# Pairing a minibinder with a KTSC domain

An arginine on one of the target's helices sits beside an exposed β-strand, offering both a positive charge and a long side chain to pack against. This site belongs to a KTSC domain-containing protein, and the binder is an 85-residue minibinder. All structures here are computed, as is every judgment that a change helps, harms or preserves binding.

Target sequence: MPSTVIRAIAYREAAAELEVLFTTGRRYIYHDVPPAVADAFRAARIKGPHFNRHIRGRYRYVECVQD

Starting binder: MKVLEILEKIPEEELEKSPYIYYEYGNNGKDFTLMIIFDPNDDYFYYVTLTDGNDFLDIFFEKKNFEKEKEIIAKLVERFLEKRQ

Computed backbone of the complex, before any changes:
């Protein structure tokens, strides 16, 4: 079964950037994410399903490949 | 004060006894609060949160891996703070 376990989330309000680090080590920055969306993600009890329903595929993103 | 030093001050027995552990640290030049939270509904789930009220970083890890995870957690926190420059 694929694991969508999230290791960390970070949000920078001034930039509207939401960063998601997965337990696989893959790291993505989502752009133009409103604070309310980031707050809801932060408040979710189960991060993986919340990400898949409300974040994945809804915002432009880049994958971070270095420090 | 380095983040790793803060994490190393936490008594392991306090982590076992409390579902929520809260450490509030003034960060000279930045007003971040660092908190360590144990979720009682997930017996092996902890998270560390760092916030100044607008920006945040939340890190999730298994309780049994806390000693092993301290350096990784500290690296993530320091990277987050560094990017604010």
């Amino acid at each position: 079964m694929p694991s969508t376990v999230i290791r960390a989330i970070a949000y920078r309000e001034a930039a509207a950037e939401l960063e998601v680090l997965f337990t696989t080590g893959r790291r993505y920055i989502y752009h133009d994410v409103p604070p309310a969306v980031a707050d809801a993600f932060r408040a979710a009890r189960i991060k993986g399903p919340h990400f898949n329903r409300h974040i994945r595929g809804r915002y432009r993103y880049v994958e971070c490949v270095q420090d | 004060m380095k983040v790793l030093e803060i994490l190393e001050k936490i008594p392991e027995e306090e982590l076992e006894k409390s579902p929520y552990i809260y450490y509030e640290y003034g960060n000279n030049g930045k007003d971040f609060t660092l908190m360590i939270i144990f979720d009682p509904n997930d017996d092996y789930f902890y998270y560390v949160t760092l916030t100044d009220g607008n920006d945040f970083l939340d890190i999730f890890f298994e309780k049994k891996n806390f000693e092993k995870e301290k350096e990784i957690i500290a690296k993530l926190v320091e990277r987050f703070l560094e990017k604010r420059q």

That arginine is target R42. The binder's strand 4 runs beneath it, with F56, D58 and F60 making backbone hydrogen bonds to target Y11, I9 and R7, respectively. Binder helix 3 lies near target R7, A10, R12 and L21. Swaps are always in the binder, and each mutant is compared with the parent, the best design so far.

## Strand 4 and its surroundings

What happens when F60L and F80L replace two rings with leucines? Predicted affinity falls sharply. Binder F60 packs against target I6, R7, A8, I9 and K47, whereas leucine retains only the backbone bond to R7. At position 80, contact with target A10 survives but the backbone bond and packing with R12 go. New hydrogen bonds to target R42 and E13 apparently cannot compensate.

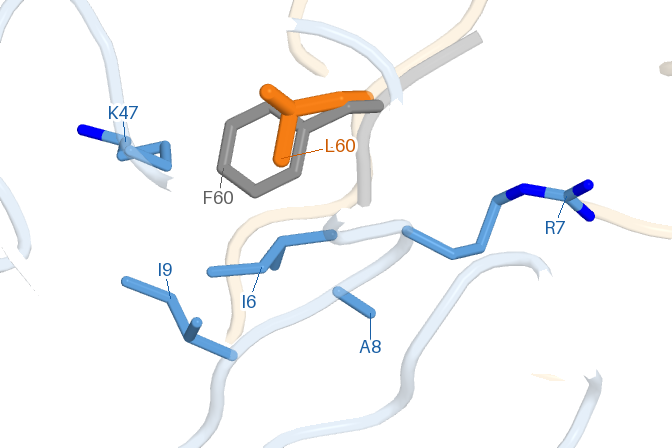
F60L beside target I6, R7, A8, I9 and K47, with the old side chain in gray, the new one in orange and target residues in blue. These views use one predicted model apiece and draw its polar contacts as dashes; the text goes by what most predictions agree on, which may be fewer bonds.

How do the polar swaps F60D and F80Q fare? This mutant is expected to be a weaker binder. Aspartate also loses the packing at position 60, while glutamine gives up target A10 but hydrogen-bonds to R12 and the Y11 backbone. Those bonds may explain why the setback is smaller than with leucines.

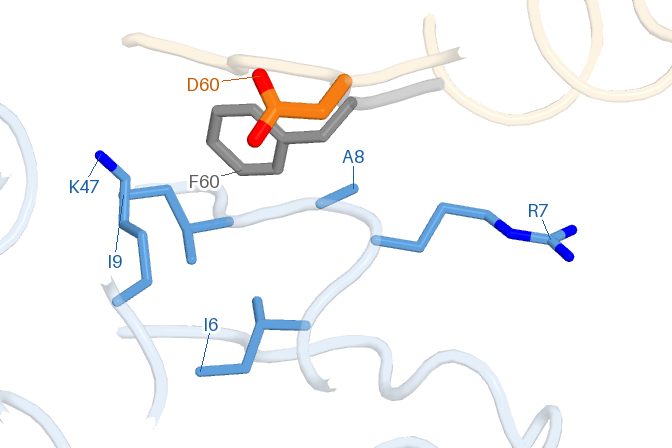
F60D near target I6, R7, A8, I9 and K47.

What do I21Y and I59V do? Predicted affinity holds about level, so the parent stays. Binder position 21 has no lasting target contact either way, and valine at 59 only grazes target R7 and A8, as isoleucine does.

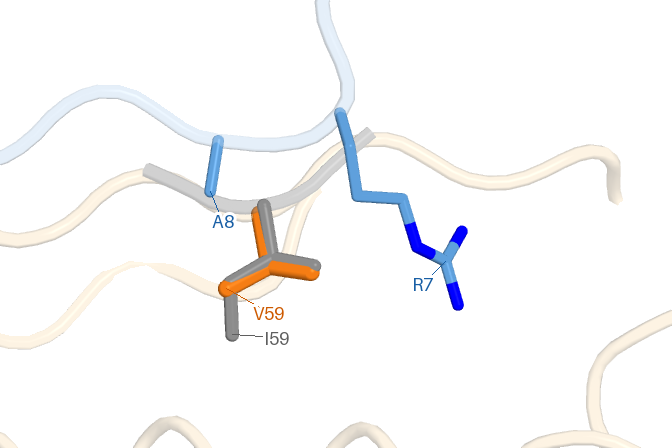
I59V next to target R7 and A8.

What follows from F56N with D58M? The calculation has no real preference. Binder F56 rests on target I9, Y11, A38 and R42; asparagine keeps only the R42 packing but adds a hydrogen bond to it. Methionine loses the aspartate's salt bridge to R42 and its packing on I9, yet still lies against R42. Both backbone bonds persist, which suggests that the pairing can hold with quite different side chains.

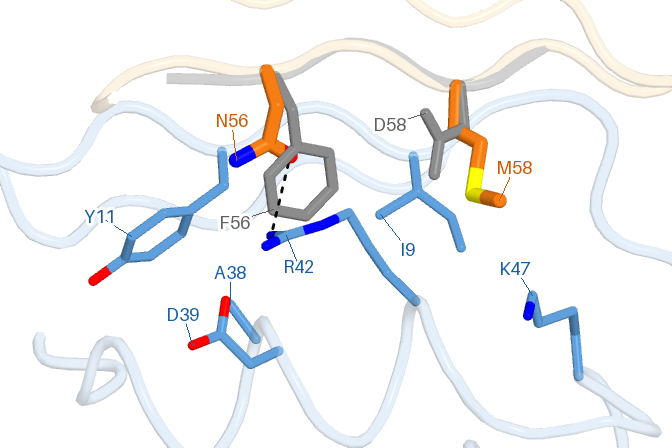
F56N and D58M among target I9, Y11, A38, D39, R42 and K47.

How does the design respond to L50V and L57E? The pair is predicted to weaken binding. Position 50 loses only a faint touch on target R42. Glutamate at 57 still meets target A10, but a charge probably suits that methyl group poorly. Nearby, binder F56 loses target A38, and F80 loses A10 and its bond to R12.

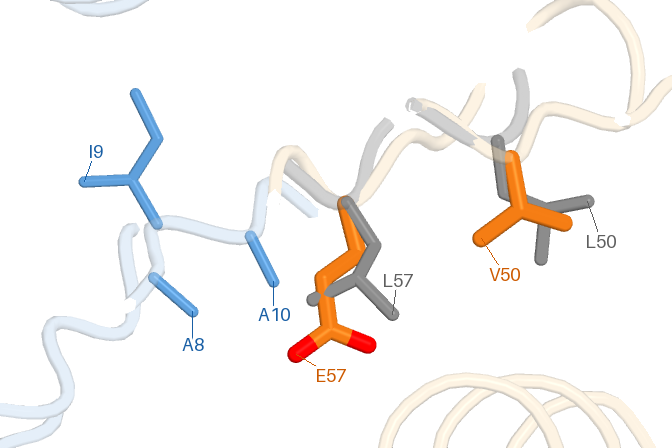
L57E and L50V with target A8, I9 and A10.

Where do F56L and D58E leave the design? Predicted affinity falls. Leucine packs only on target R42, glutamate keeps just the backbone bond to I9, and binder F80 loses its bond to target R12. Unlike asparagine, leucine offers no new hydrogen bond to offset the missing ring, which may account for the difference.

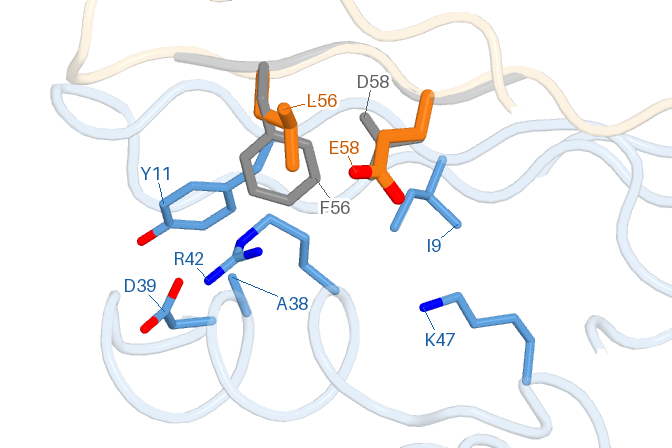
F56L and D58E near target I9, Y11, A38, R42 and K47.

What comes of L57R with I59M? The calculation strongly disfavors them. The complex cannot be modelled reliably, so the new contacts are unknown. Plausibly, a long, charged arginine fits badly where leucine covers target A10.

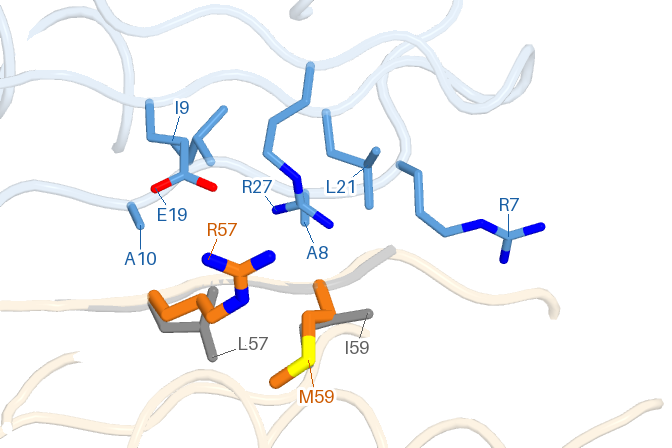
L57R and I59M with target R7, A8, A10, E19, L21 and R27.

What is the effect of N54D and I59L? Predicted affinity barely moves, and neither swap is kept. Aspartate still packs on target E13, although it brings like charges together. Leucine settles against target A8, and binder F61 gains contact with target R7 as binder E69 loses its salt bridge there. Gains and losses seem to cancel.

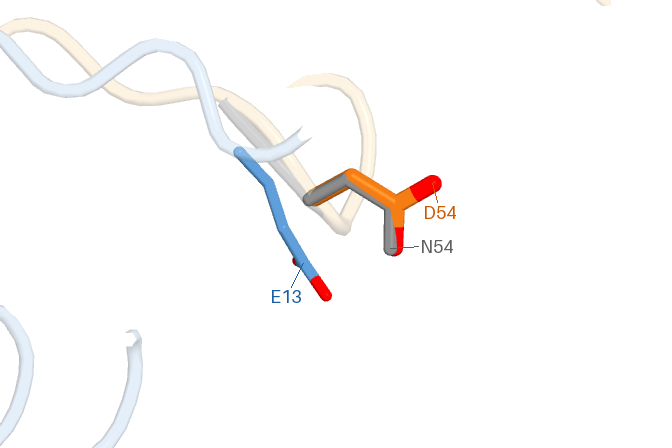
N54D beside target E13.

What if L57F and F60L move the ring along the strand? The result is expected to be a much weaker binder. Phenylalanine at 57 covers target A8 as well as A10, but leucine at 60 packs only on I6 and K47, and binder F80 loses its bond to target R12. New salt bridges form elsewhere to no avail. Every mutant lacking F60 has lost ground, pointing to that ring, though it is never changed alone.

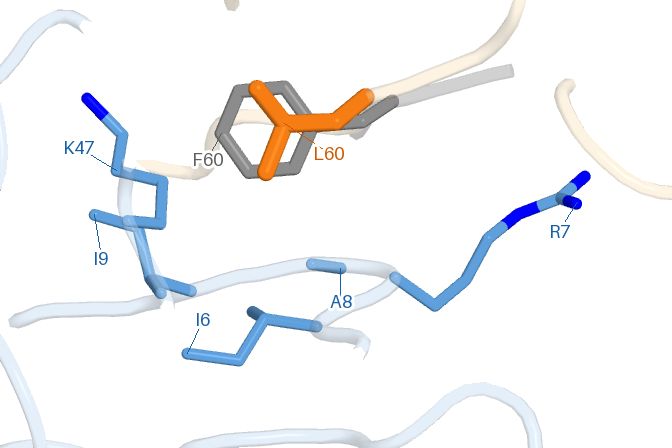
F60L against target I6, R7, A8, I9 and K47.

## Helix 3 and a nearby loop

How do D39T and L76I compare with the parent? Predicted binding is essentially unchanged, and the starting design remains the parent. Neither residue at binder position 39 steadily contacts the target here. Isoleucine at 76 packs on target L21 just as leucine does, so either branched shape seems to serve.

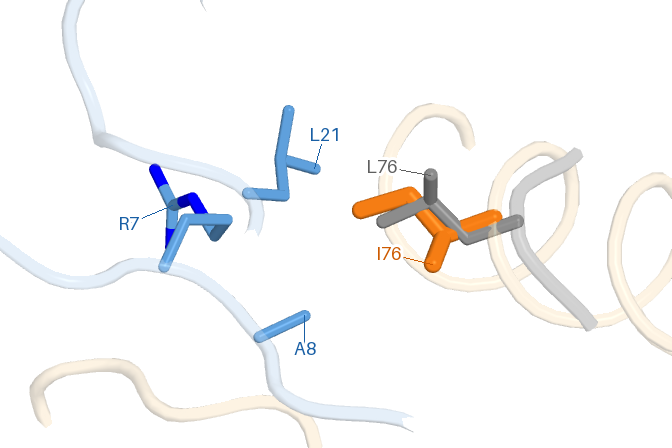
L76I with target R7, A8 and L21.

## Opposite the target's helices

What does F45D do together with D58E? Predicted affinity rises, and this mutant becomes the parent. Binder position 45 has no steady target contact before or after. Glutamate, one carbon longer than aspartate, gives up packing on target I9 but forms salt bridges with both R42 and K47. That reach is a likely source of the gain, although the same swap forms neither bridge alongside F56L, and F45D may contribute indirectly.

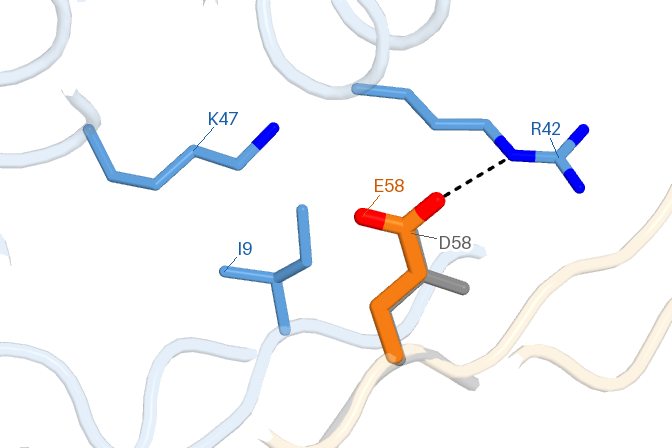
D58E with target I9, R42 and K47.

What happens on adding D43K and F56W? They are predicted to strengthen binding, and both are carried forward. Lysine trades a hydrogen bond to target S3 for a light touch on V5. Tryptophan meets the same target I9, Y11, A38 and R42 as phenylalanine, perhaps covering them more fully. Binder L57 regains contact with target A10, while E58 stops packing on R42 but keeps its salt bridges. Neither swap can be credited alone.

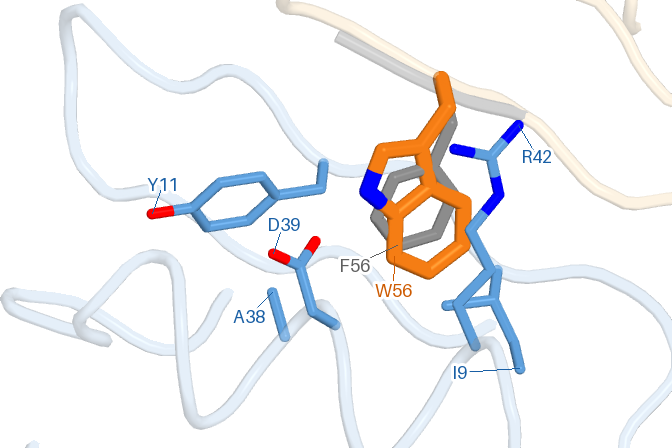
F56W among target I9, Y11, A38, D39 and R42.

## The loops and flanking helices

How do Y44E and N54I affect this parent? The calculation disfavors them. Isoleucine still packs on target E13, but glutamate abandons the tyrosine's contact with target V5. Binder D39 also loses the salt bridge it makes to target R45 in this parent, and L57 leaves target A10. The tyrosine may help seat its loop.

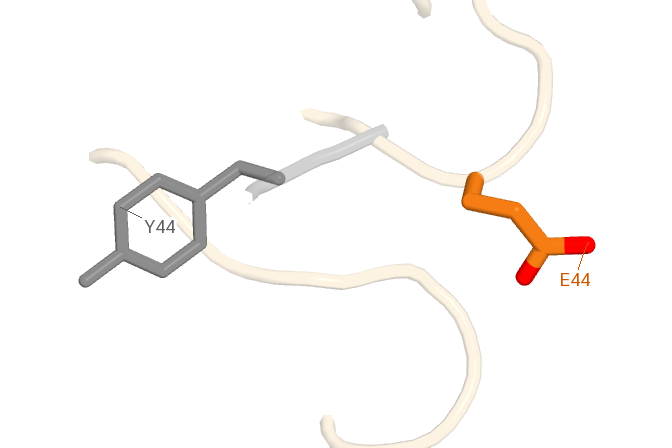
Y44E, with the old binder laid onto the new pose.

What about I6M with D42P? This mutant is expected to be a weaker binder. Binder position 6 has no steady target contact, and proline loses only the aspartate's fleeting contacts with target S3 and I46. So little hardly explains the result, though proline might distort the loop.

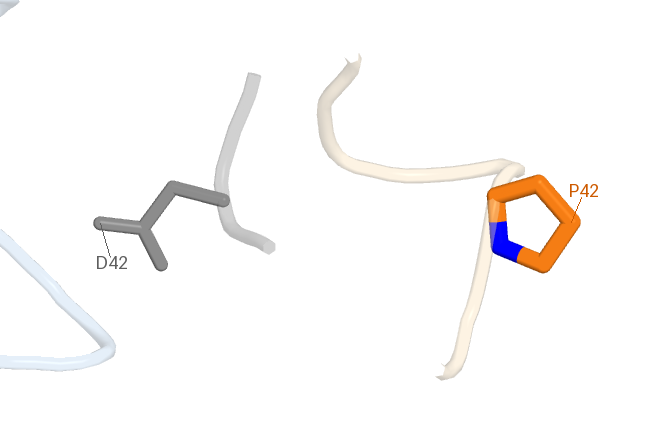
D42P, with the old binder superimposed on the new pose.

What do I36V and P40N bring? Predicted affinity drops. Binder position 36 stays clear of the target, and position 40 merely stops brushing target R45. The contacts give no clear reason; losing proline may loosen the loop.

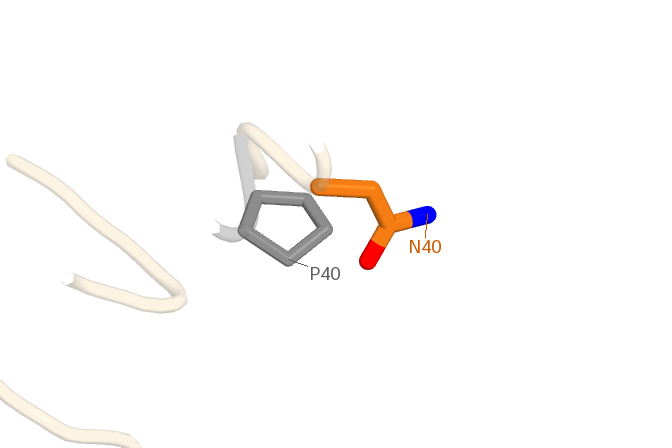
P40N, with no target residue close enough to be drawn.

How do the conservative swaps E69D and V77I perform? They are predicted to weaken binding. Aspartate preserves the salt bridge to target R7, and position 77 makes no steady target contact. Binder D39 loses its bridge to target R45, possibly reflecting a small shift in pose.

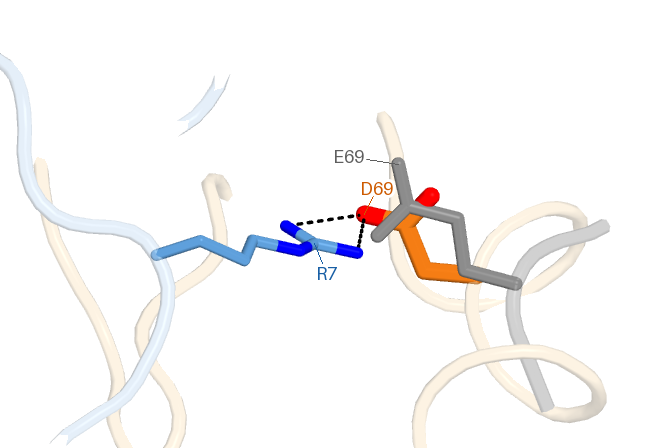
E69D beside target R7.

## The whole interface

The best design carries D43K, F45D, F56W and D58E. Its modelled interface is confident, and it is expected to be a far stronger binder than the start.

Final binder: MKVLEILEKIPEEELEKSPYIYYEYGNNGKDFTLMIIFDPNDKYDYYVTLTDGNDWLEIFFEKKNFEKEKEIIAKLVERFLEKRQ

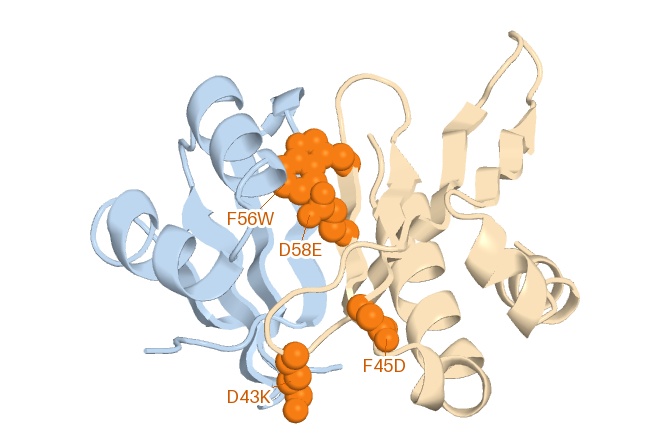
The final complex, with the target in pale blue, the binder in pale orange and side chains that differ from the start as orange spheres.

The predictions favor a binder strand paired with target R7, I9 and Y11. Along it, they prefer tryptophan at 56 against target I9, Y11, A38 and R42, leucine at 57 over A10, glutamate at 58 between R42 and K47, and phenylalanine at 60 across I6 to I9 and K47. Around that strand, the favored design places binder Y44 on target V5, F80 on A10 and a branched hydrophobic residue at 76 on L21, with acidic D39 and E69 meeting target R45 and R7.

Binder position 59 appears to tolerate valine or leucine. Because swaps come in pairs, individual blame is uncertain, but the calculations argue against losing the ring at 60, putting a charge at 57, and disturbing binder P40, D42 or Y44.